Engineer: The target is TusB, a sulfurtransferase complex subunit from a Xanthomonadales bacterium, and the binder is a nanobody.
Target sequence: MSALHHVSVGPTAREHWAQLELALGEGDVLVLLDGATADLAAIAAWKRSLALELRCVIPQIALLAGLAVPPAIEVIDDRHWWRLIASHEILLEWN
Starting nanobody: QVQLQESGGGLVQPGGSLRLSCAASGTILGLYAVGWYRQAPGKERELVASILSGGTIFYAESVEGRFTISRDNVKNTLYLQMNSLKPEDTAMYYCRDMRRPSWGQGTQVTVSS

Here is the predicted structure of the unmutated complex.
């Protein structure tokens, strides 16, 4: 059973990020919010370094205008965000 | 150990209202995502409404505008205010800590004329 993670802090929040990495499973989905959106290139590079199939998504409402989104990160709308919440039994938050 | 207990269900006529309560012990509800789910006979359990730790709220399309999720951190209680109830809202209702796959007993809501 894959989990849905809402991540509001970036990799510089080392304790939270280390705990996130320990909690990750195959097919998990990361929803990037707030502080996690500060350096999407760093997150894309981090994702490439993992041996896991992982989806990283950013809600359109969390994306500042003009911010480039790496190919490894998918932009989603509110309807898609609801479907992710509704379809994952486990939701974890990293603030 | 987190324990959640649902209450407030009952028999109500179409168009009526009920308020469900979910009393929490062993944790503080405001620290994590919580949600209300329902399961009608012969159907799978479905998410009805959720409130994230930061306060963001989501509703299923079928209940948006009629149901309101809220959280009282002083009483450590989650609520679901259900207005304009319809027969299709008949189900067992559950509150849940969305970090854990555990379920309580639920509270039955029956909407019939």
């Amino acid at each position: 059973m894959s989990a849905l993670h809402h991540v509001s802090v970036g990799p510089t929040a080392r304790e939270h990020w280390a705990q996130l990495e320990l909690a990750l499973g195959e097919g998990d989905v990361l929803v990037l919010l707030d502080g996690a959106t500060a350096d999407l290139a760093a997150i894309a590079a981090w994702k490439r370094s993992l041996a896991l199939e992982l989806r990283c998504v950013i809600p359109q409402i969390a994306l500042l205008a003009g911010l480039a989104v790496p190919p490894a990160i998918e932009v989603i709308d509110d309807r898609h965000w609801w479907r992710l919440i509704a379809s994952h039994e486990i939701l974890l938050e990293w603030n | 150990q987190v324990q959640l207990q649902e209450s407030g269900g009952g028999l109500v006529q179409p168009g009526g209202s009920l308020r469900l309560s979910c009393a929490a012990s062993g944790t503080i509800l405001g620290l994590y995502a919580v949600g209300w789910y329902r399961q009608a006979p012969g159907k799978e359990r479905e998410l009805v409404a959720s409130i994230l730790s930061g306060g963001t709220i989501f509703y299923a399309e079928s209940v948006e505008g009629r149901f309101t999720i809220s959280r009282d951190n002083v009483k450590n209680t989650l609520y679901l205010q259900m207005n304009s109830l319809k027969p299709e809202d008949t189900a067992m209702y559950y509150c849940r800590d969305m970090r854990r796959p555990s379920w309580g007993q639920g509270t039955q809501v029956t909407v019939s004329s």
Every structure and ranking discussed here comes from computation; no assay has tested any of it. The first candidate carries F58L/R99P, counting residues straight along the chain. F58, in CDR2, packs against the target's W81, W82 and I85, while R99, in CDR3, lies against the target's L92. How does it fare?

Analyst: It ranks far lower than the starting design, which stays the incumbent. The model finds no placement it trusts for either new residue, so there are no new contacts to read. The two mutations can't be separated, though proline's rigid ring may disturb CDR3.

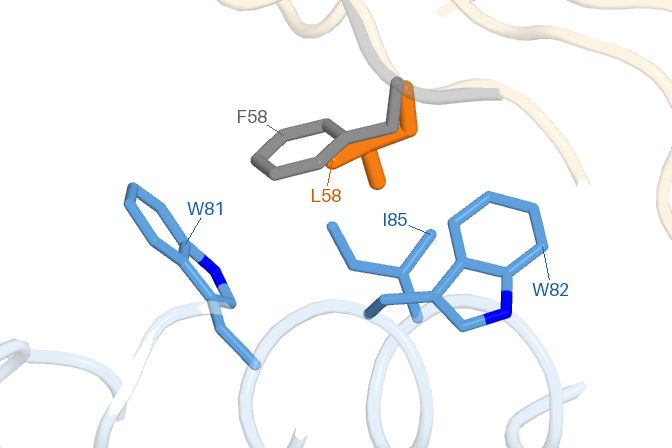
Close-up of F58L laid onto the earlier design's pose, with the old side chain in gray, the new one in orange and the target's W81, W82 and I85 in blue. In every panel, a dashed line is a polar contact in that particular model; the text follows the consensus of the predictions, so the two can differ.

Engineer: Next is L52Q/R96N. L52, in CDR2, packs against the target's L91. R96, in CDR3, uses its side chain to hydrogen-bond the backbone of the target's E89, and also packs against that residue. What does the pair do?

Analyst: The predicted effect is strongly negative, and the incumbent stands. Again the modelled pose is too uncertain to show what Q52 or N96 touches. One plausible factor is charge: arginine is positive and suits a spot beside the negative E89, while asparagine is neutral.

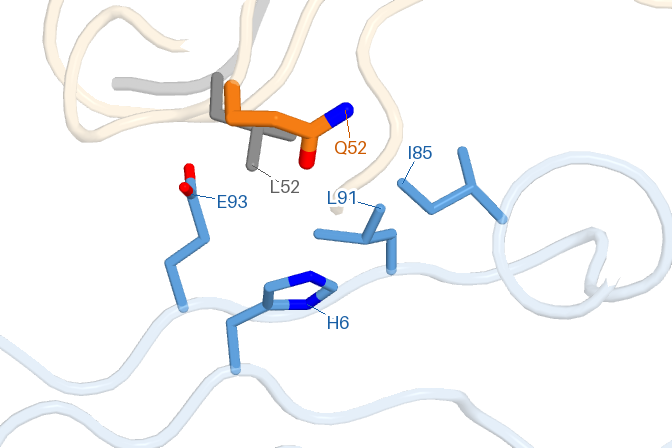
Close-up of L52Q laid onto the earlier design's pose, with the target's H6, I85, L91 and E93.

Engineer: Then A33Y/M98I. A33, in CDR1, makes a backbone hydrogen bond to the target's E93. M98, in CDR3, pairs backbone to backbone with the target's L91 and packs on it too. Does the incumbent survive?

Analyst: It does. This candidate is predicted to bind much more weakly, and neither new residue has a reliable position. Tyrosine is far bulkier than alanine, so crowding at position 33 is a reasonable guess, but M98I could equally be responsible.

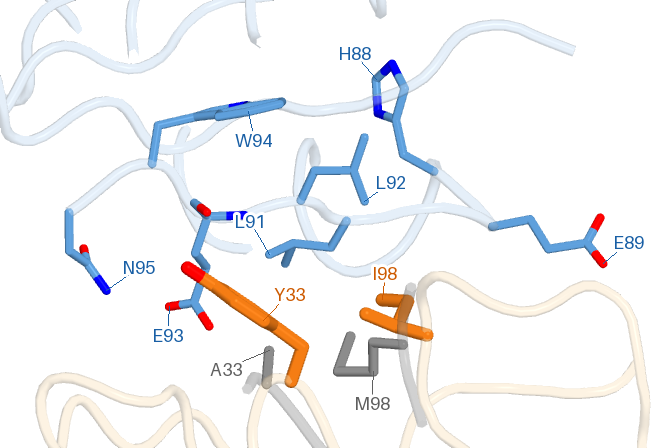
Close-up of M98I and A33Y laid onto the earlier design's pose, with the target's H88, E89, L91, L92, E93, W94 and N95.

Engineer: F58L returns with a different partner, as F58L/P101D. F58 still covers W81, W82 and I85 on the target; P101, in CDR3, packs against the target's I90. Where does this one land?

Analyst: Far below the incumbent, which is kept. The model can't place L58 or D101 with any assurance. Aspartate puts a negative charge where proline met greasy I90, a poor match that may contribute, but the outcome belongs to the pair.

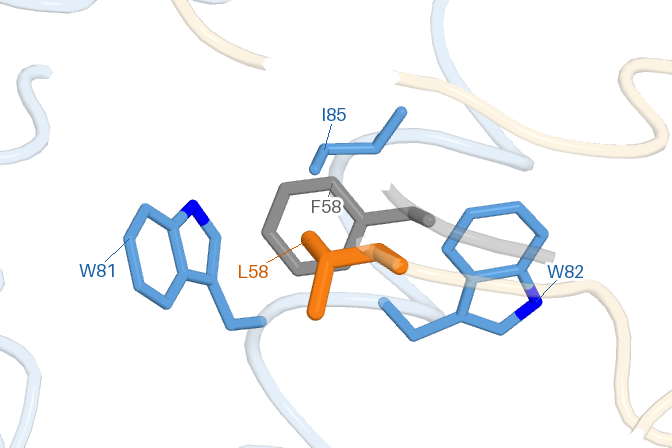
Close-up of F58L, with the target's W81, W82 and I85.

Engineer: L52H/R96H puts histidine at two positions already tried. L52 packs on the target's L91, and R96 holds E89 through its side chain. Is histidine any easier to accept?

Analyst: Apparently not: predicted affinity is much lower, and the incumbent remains. No dependable contacts emerge for either histidine. At position 96, histidine is shorter than arginine and usually uncharged, so it may hold E89 less well. What H52 adds to the loss is unknown.

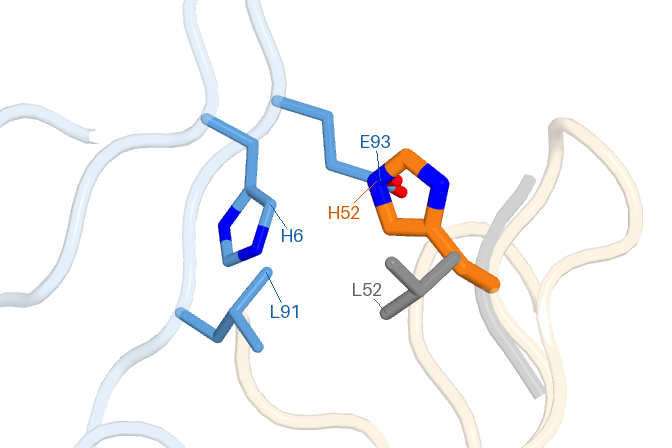
Close-up of L52H laid onto the earlier design's pose, with the target's H6, L91 and E93.

Engineer: Now I28D/T56I, with I28 in CDR1 and T56 in CDR2. Neither old residue has a steady contact with the target. Does changing them matter?

Analyst: It does. The candidate is predicted to bind more tightly and becomes the new incumbent. D28 still touches nothing on the target, while I56 makes faint contact with the target's W81. Isoleucine is greasier than threonine and so better suited to a tryptophan, which may help, but the pair shares the credit.

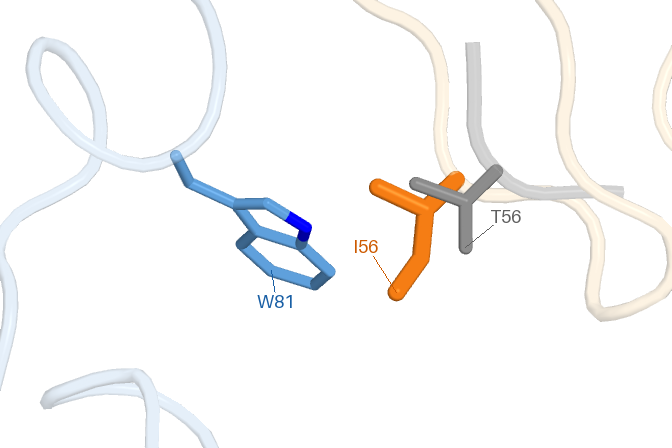
Close-up of T56I, with the target's W81.

Engineer: On that new incumbent, the next candidate is A33L/P101F. A33 contributes its backbone hydrogen bond to the target's E93, and P101 packs on the target's I90. Does more greasy bulk pay off?

Analyst: No, this candidate ranks far lower and is dropped. The predicted pose is too unsure to give contacts for L33 or F101. Both side chains are larger than the ones they replace, so crowding is a fair inference, though it can't be pinned on one of them.

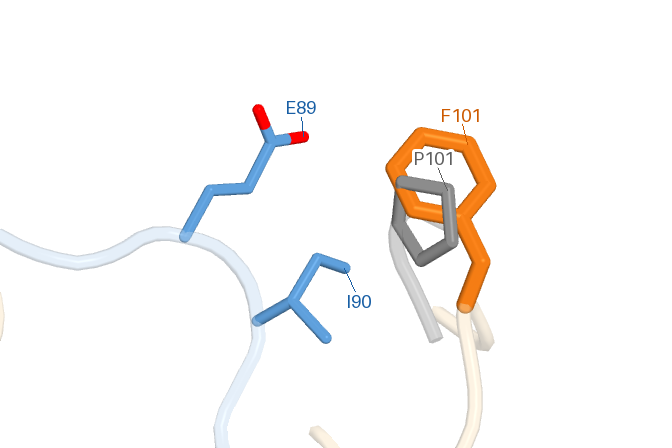
Close-up of P101F laid onto the earlier design's pose, with the target's E89 and I90.

Engineer: R99K/P101S stays within CDR3. R99 lies along the target's L92, and P101 against the target's I90. What happens?

Analyst: The candidate is predicted to bind much worse, so the incumbent holds. Neither replacement settles into a believable position. Lysine keeps the positive charge at 99, so lost charge there can't be the explanation. Serine is smaller and more polar than proline, which may suit I90 less.

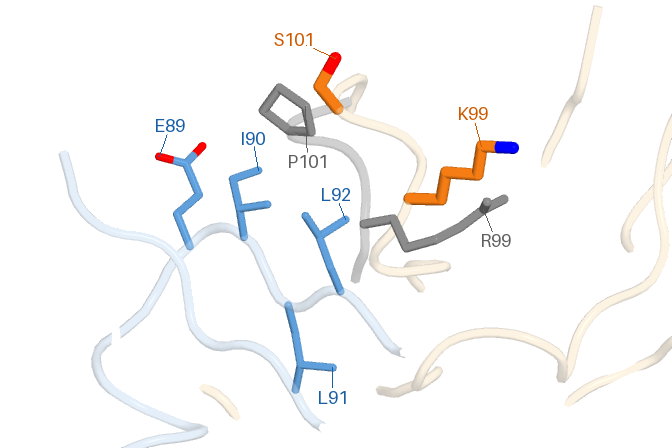
Close-up of R99K and P101S laid onto the earlier design's pose, with the target's E89, I90, L91 and L92.

Engineer: The next pair is I57T/F58L, side by side in CDR2. I57 has no steady contact with the target; F58 packs on the target's W81, W82 and I85. What is the verdict?

Analyst: Predicted affinity is higher, and this candidate takes over as the incumbent. L58 covers the same three target residues as F58 did, and T57 still touches nothing. Elsewhere, R96 no longer packs on E89 and P101 leaves I90, so the contacts don't explain the gain. Leucine is at least greasy enough for this patch.

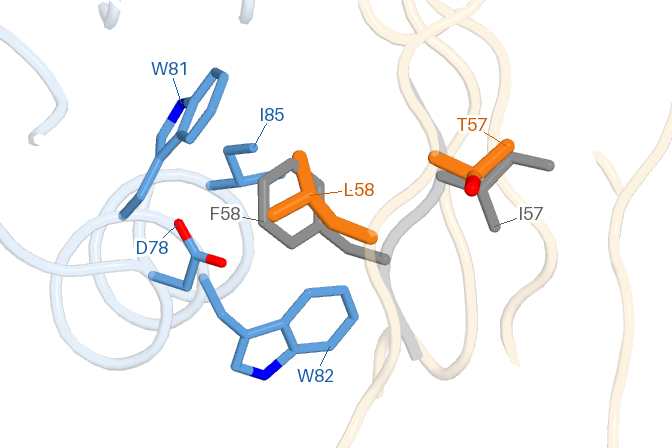
Close-up of F58L and I57T, with the target's D78, W81, W82 and I85.

Engineer: From there, R96K/R99A alters two CDR3 arginines. R96 still hydrogen-bonds the backbone of the target's E89 through its side chain, and R99 packs on the target's L92. Can the loop spare them?

Analyst: Not without cost: the candidate ranks lower, and the incumbent stays. K96 only grazes E89, and A99 has slight contact with the target's I90, L91 and L92. P101 also stops packing on E89. Alanine's short side chain probably offers L92 less to rest on, but K96 may share the blame.

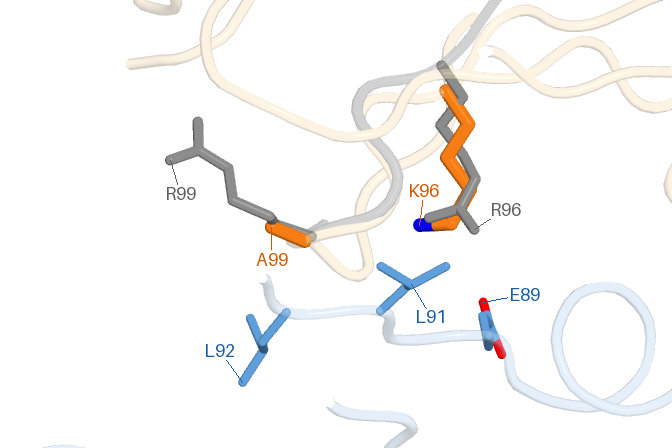
Close-up of R99A and R96K, with the target's E89, L91 and L92.

Engineer: L58R/R100T moves a positive charge into CDR2 and removes one from CDR3. L58 packs on the target's W81, W82 and I85; R100 makes only light contact with the target's I90. Is that a good trade?

Analyst: The predicted effect is negative, and the incumbent is retained. R58 gains a salt bridge with the target's D78 and still packs on both tryptophans and I85. T100 touches I90 as lightly as before, and the binder's L52 now packs on L91. Even so, the candidate loses ground, perhaps because a charged side chain suits this greasy patch less well than leucine.

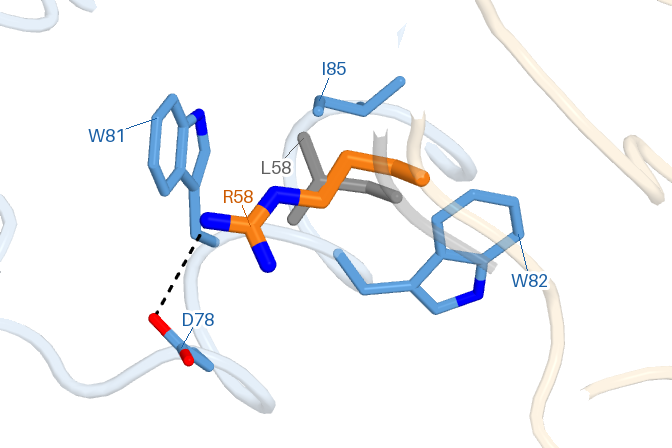
Close-up of L58R, with the target's D78, W81, W82 and I85.

Engineer: In S50F/L52V, both positions are in CDR2. S50 has light contact with the target's W82 and I85, and in this incumbent L52 packs on the target's W81. Does the added aromatic ring help?

Analyst: The candidate is predicted to bind much more weakly, so it goes no further. F50 does pack on the target's H6, I85 and L91, and V52 keeps W81. But the binder's S53 loses its backbone hydrogen bond to E93, and L58 comes away from I85. Phenylalanine's bulk may push the loop out of place.

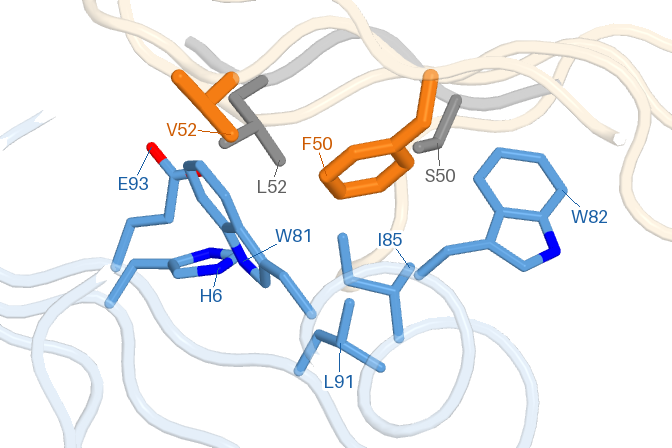
Close-up of S50F and L52V, with the target's H6, W81, W82, I85, L91 and E93.

Engineer: L52I/L58F brings phenylalanine back to position 58. L52 packs on the target's W81, and L58 on W81, W82 and I85. Better or worse?

Analyst: Worse, though not drastically, and the incumbent keeps its place. F58 covers the same three target residues, I52 adds H6, and R96 packs on E89 again. Against that, S53 loses its hydrogen bond to the target's N95 and I56 loses W81. Those losses may outweigh the gains, but the contacts are mixed.

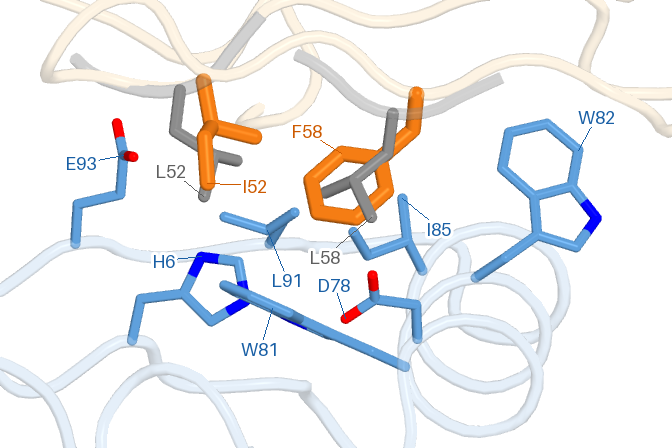
Close-up of L58F and L52I, with the target's H6, D78, W81, W82, I85, L91 and E93.

Engineer: Consider Y59Q/R96L. Y59, in CDR2, makes a backbone hydrogen bond to the target's R79, and R96 grips the backbone of E89 with its side chain. How does this rank?

Analyst: Far lower, leaving the incumbent unchanged. Q59 keeps only a light touch on the target's W82, L96 has no steady contact, and P101 no longer packs on E89. Leucine lacks the charge that suits arginine to a place beside E89, a likely part of the loss.

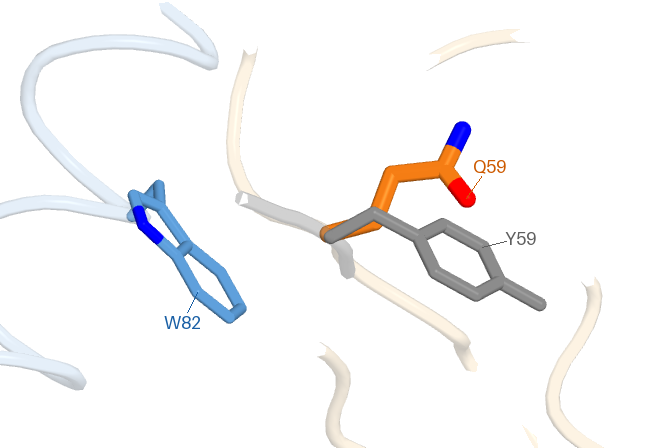
Close-up of Y59Q, with the target's W82.

Engineer: G30D/L52T pairs a CDR1 mutation with one in CDR2. G30 has no steady target contact; L52 packs on the target's W81. Does the interface notice?

Analyst: Barely, if at all. The candidate ranks level with the incumbent, which is kept. D30 touches nothing on the target, T52 makes faint contact with H6 and E93, and L58 stops packing on I85. The contacts don't explain why that costs nothing, but position 52 may not depend strongly on leucine.

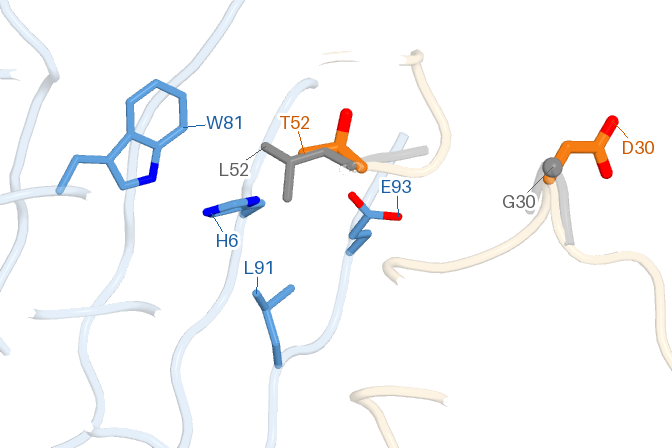
Close-up of L52T and G30D, with the target's H6, W81, L91 and E93.

Engineer: V34M/G54S involves V34 in CDR1 and G54 in CDR2, neither with a steady contact on the target. What does the prediction say?

Analyst: This candidate is predicted to bind better and becomes the incumbent. M34 and S54 still don't touch the target. The changes appear elsewhere: the binder's E61 now packs on the target's R79, an opposite charge, and R96 packs on E89 again, while A33 leaves L91. Any benefit is probably indirect, and it can't be assigned to either mutation.

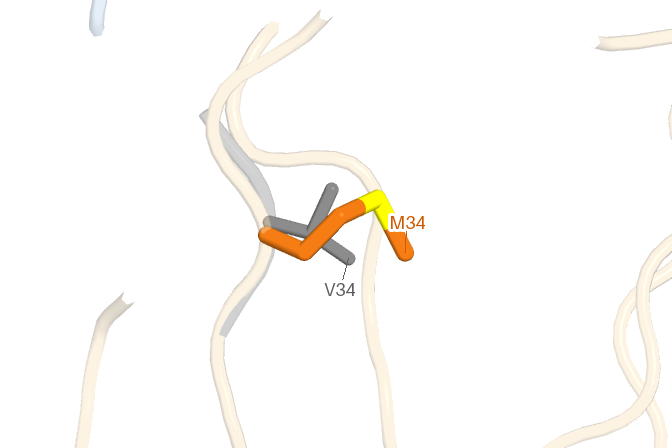
Close-up of V34M, with no target residue close enough to be drawn.

Engineer: With that as the base, L58T/R99I comes up. L58 packs on the target's W81, W82 and I85, and R99 on the target's L92. Does the interface tolerate it?

Analyst: Poorly: predicted affinity is much lower, and the incumbent stays. T58 keeps W82 and I85 but loses W81, while I99 still packs on L92. L52 gains H6 and L91, yet E61 lets go of R79 and R96 no longer packs on E89. Threonine is smaller and more polar than leucine, a likely handicap against tryptophan.

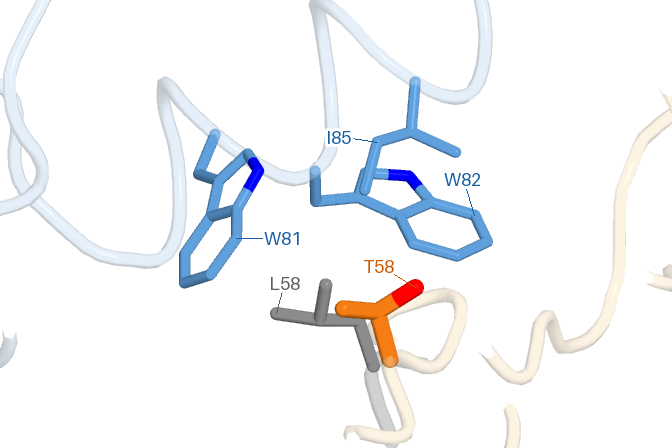
Close-up of L58T, with the target's W81, W82 and I85.

Engineer: And L58V/R96S? L58 has the same three target contacts, and R96 both hydrogen-bonds the backbone of E89 and packs on it.

Analyst: This one is also predicted to bind far worse, and the incumbent is unchanged. V58 holds W82 and I85 but not W81, and S96 has no steady contact at all. I56 also loses W81, and E61 loses R79. Valine is greasy but smaller than leucine, so size may matter at 58 as well; the loss of arginine at 96 is just as plausible a cause.

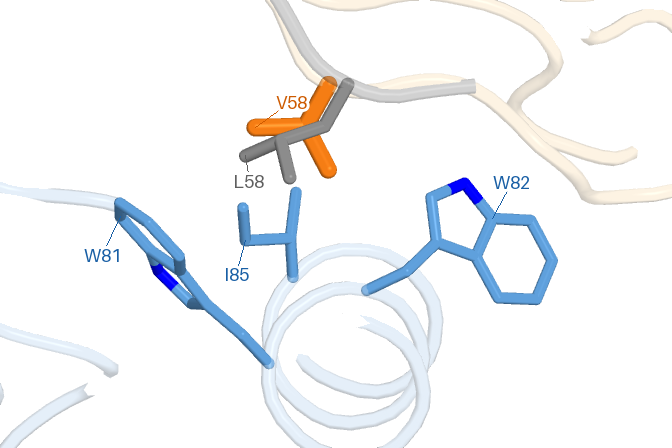
Close-up of L58V, with the target's W81, W82 and I85.

Engineer: So which design comes out on top?

Analyst: The incumbent that arose with V34M/G54S. It combines I28D, V34M, G54S, T56I, I57T and F58L, and is predicted to bind far better than the starting design.
Best design: QVQLQESGGGLVQPGGSLRLSCAASGTDLGLYAMGWYRQAPGKERELVASILSSGITLYAESVEGRFTISRDNVKNTLYLQMNSLKPEDTAMYYCRDMRRPSWGQGTQVTVSS

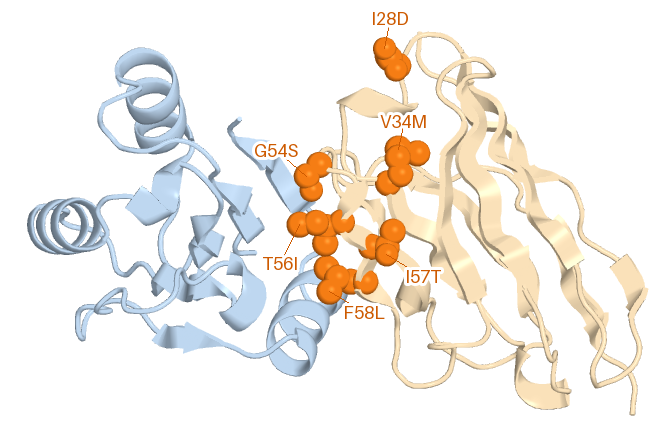
The whole final complex, with the target in pale blue, the binder in pale orange and the side chains that differ from the start as orange spheres.

Engineer: What does this target want from a binder?

Analyst: The predictions favor a greasy CDR2 surface against the target's W81, W82 and I85, and a CDR3 that runs along E89 to L92. At 58, leucine looks best: it appears in every improved design from I57T/F58L onward, while phenylalanine, arginine, threonine and valine all rank lower in its place, each alongside another mutation. At 56, a greasy isoleucine is favored beside W81. Position 52 seems more forgiving, since threonine there ranks level.

In CDR3, they favor keeping arginine at 96, next to E89. Every replacement ranks lower, and lysine, which keeps the charge, comes with a milder loss than the neutral ones. R99 and P101 also look worth keeping, as does M98, tried only once. A33 probably needs to stay small. S53 hydrogen-bonds E93 and N95, and L47 and A60 pack on W82, but none of these three is tested.

What to avoid, on these predictions, is extra bulk at 33 or 50, loss of charge at 96, and trading leucine at 58 for a new salt bridge. Added contacts alone don't guarantee a better rank. Positions 28, 34, 54 and 57 show that mutations away from the target can accompany gains, for reasons the contacts leave open. Because every candidate carries two mutations, each of these lessons remains an inference.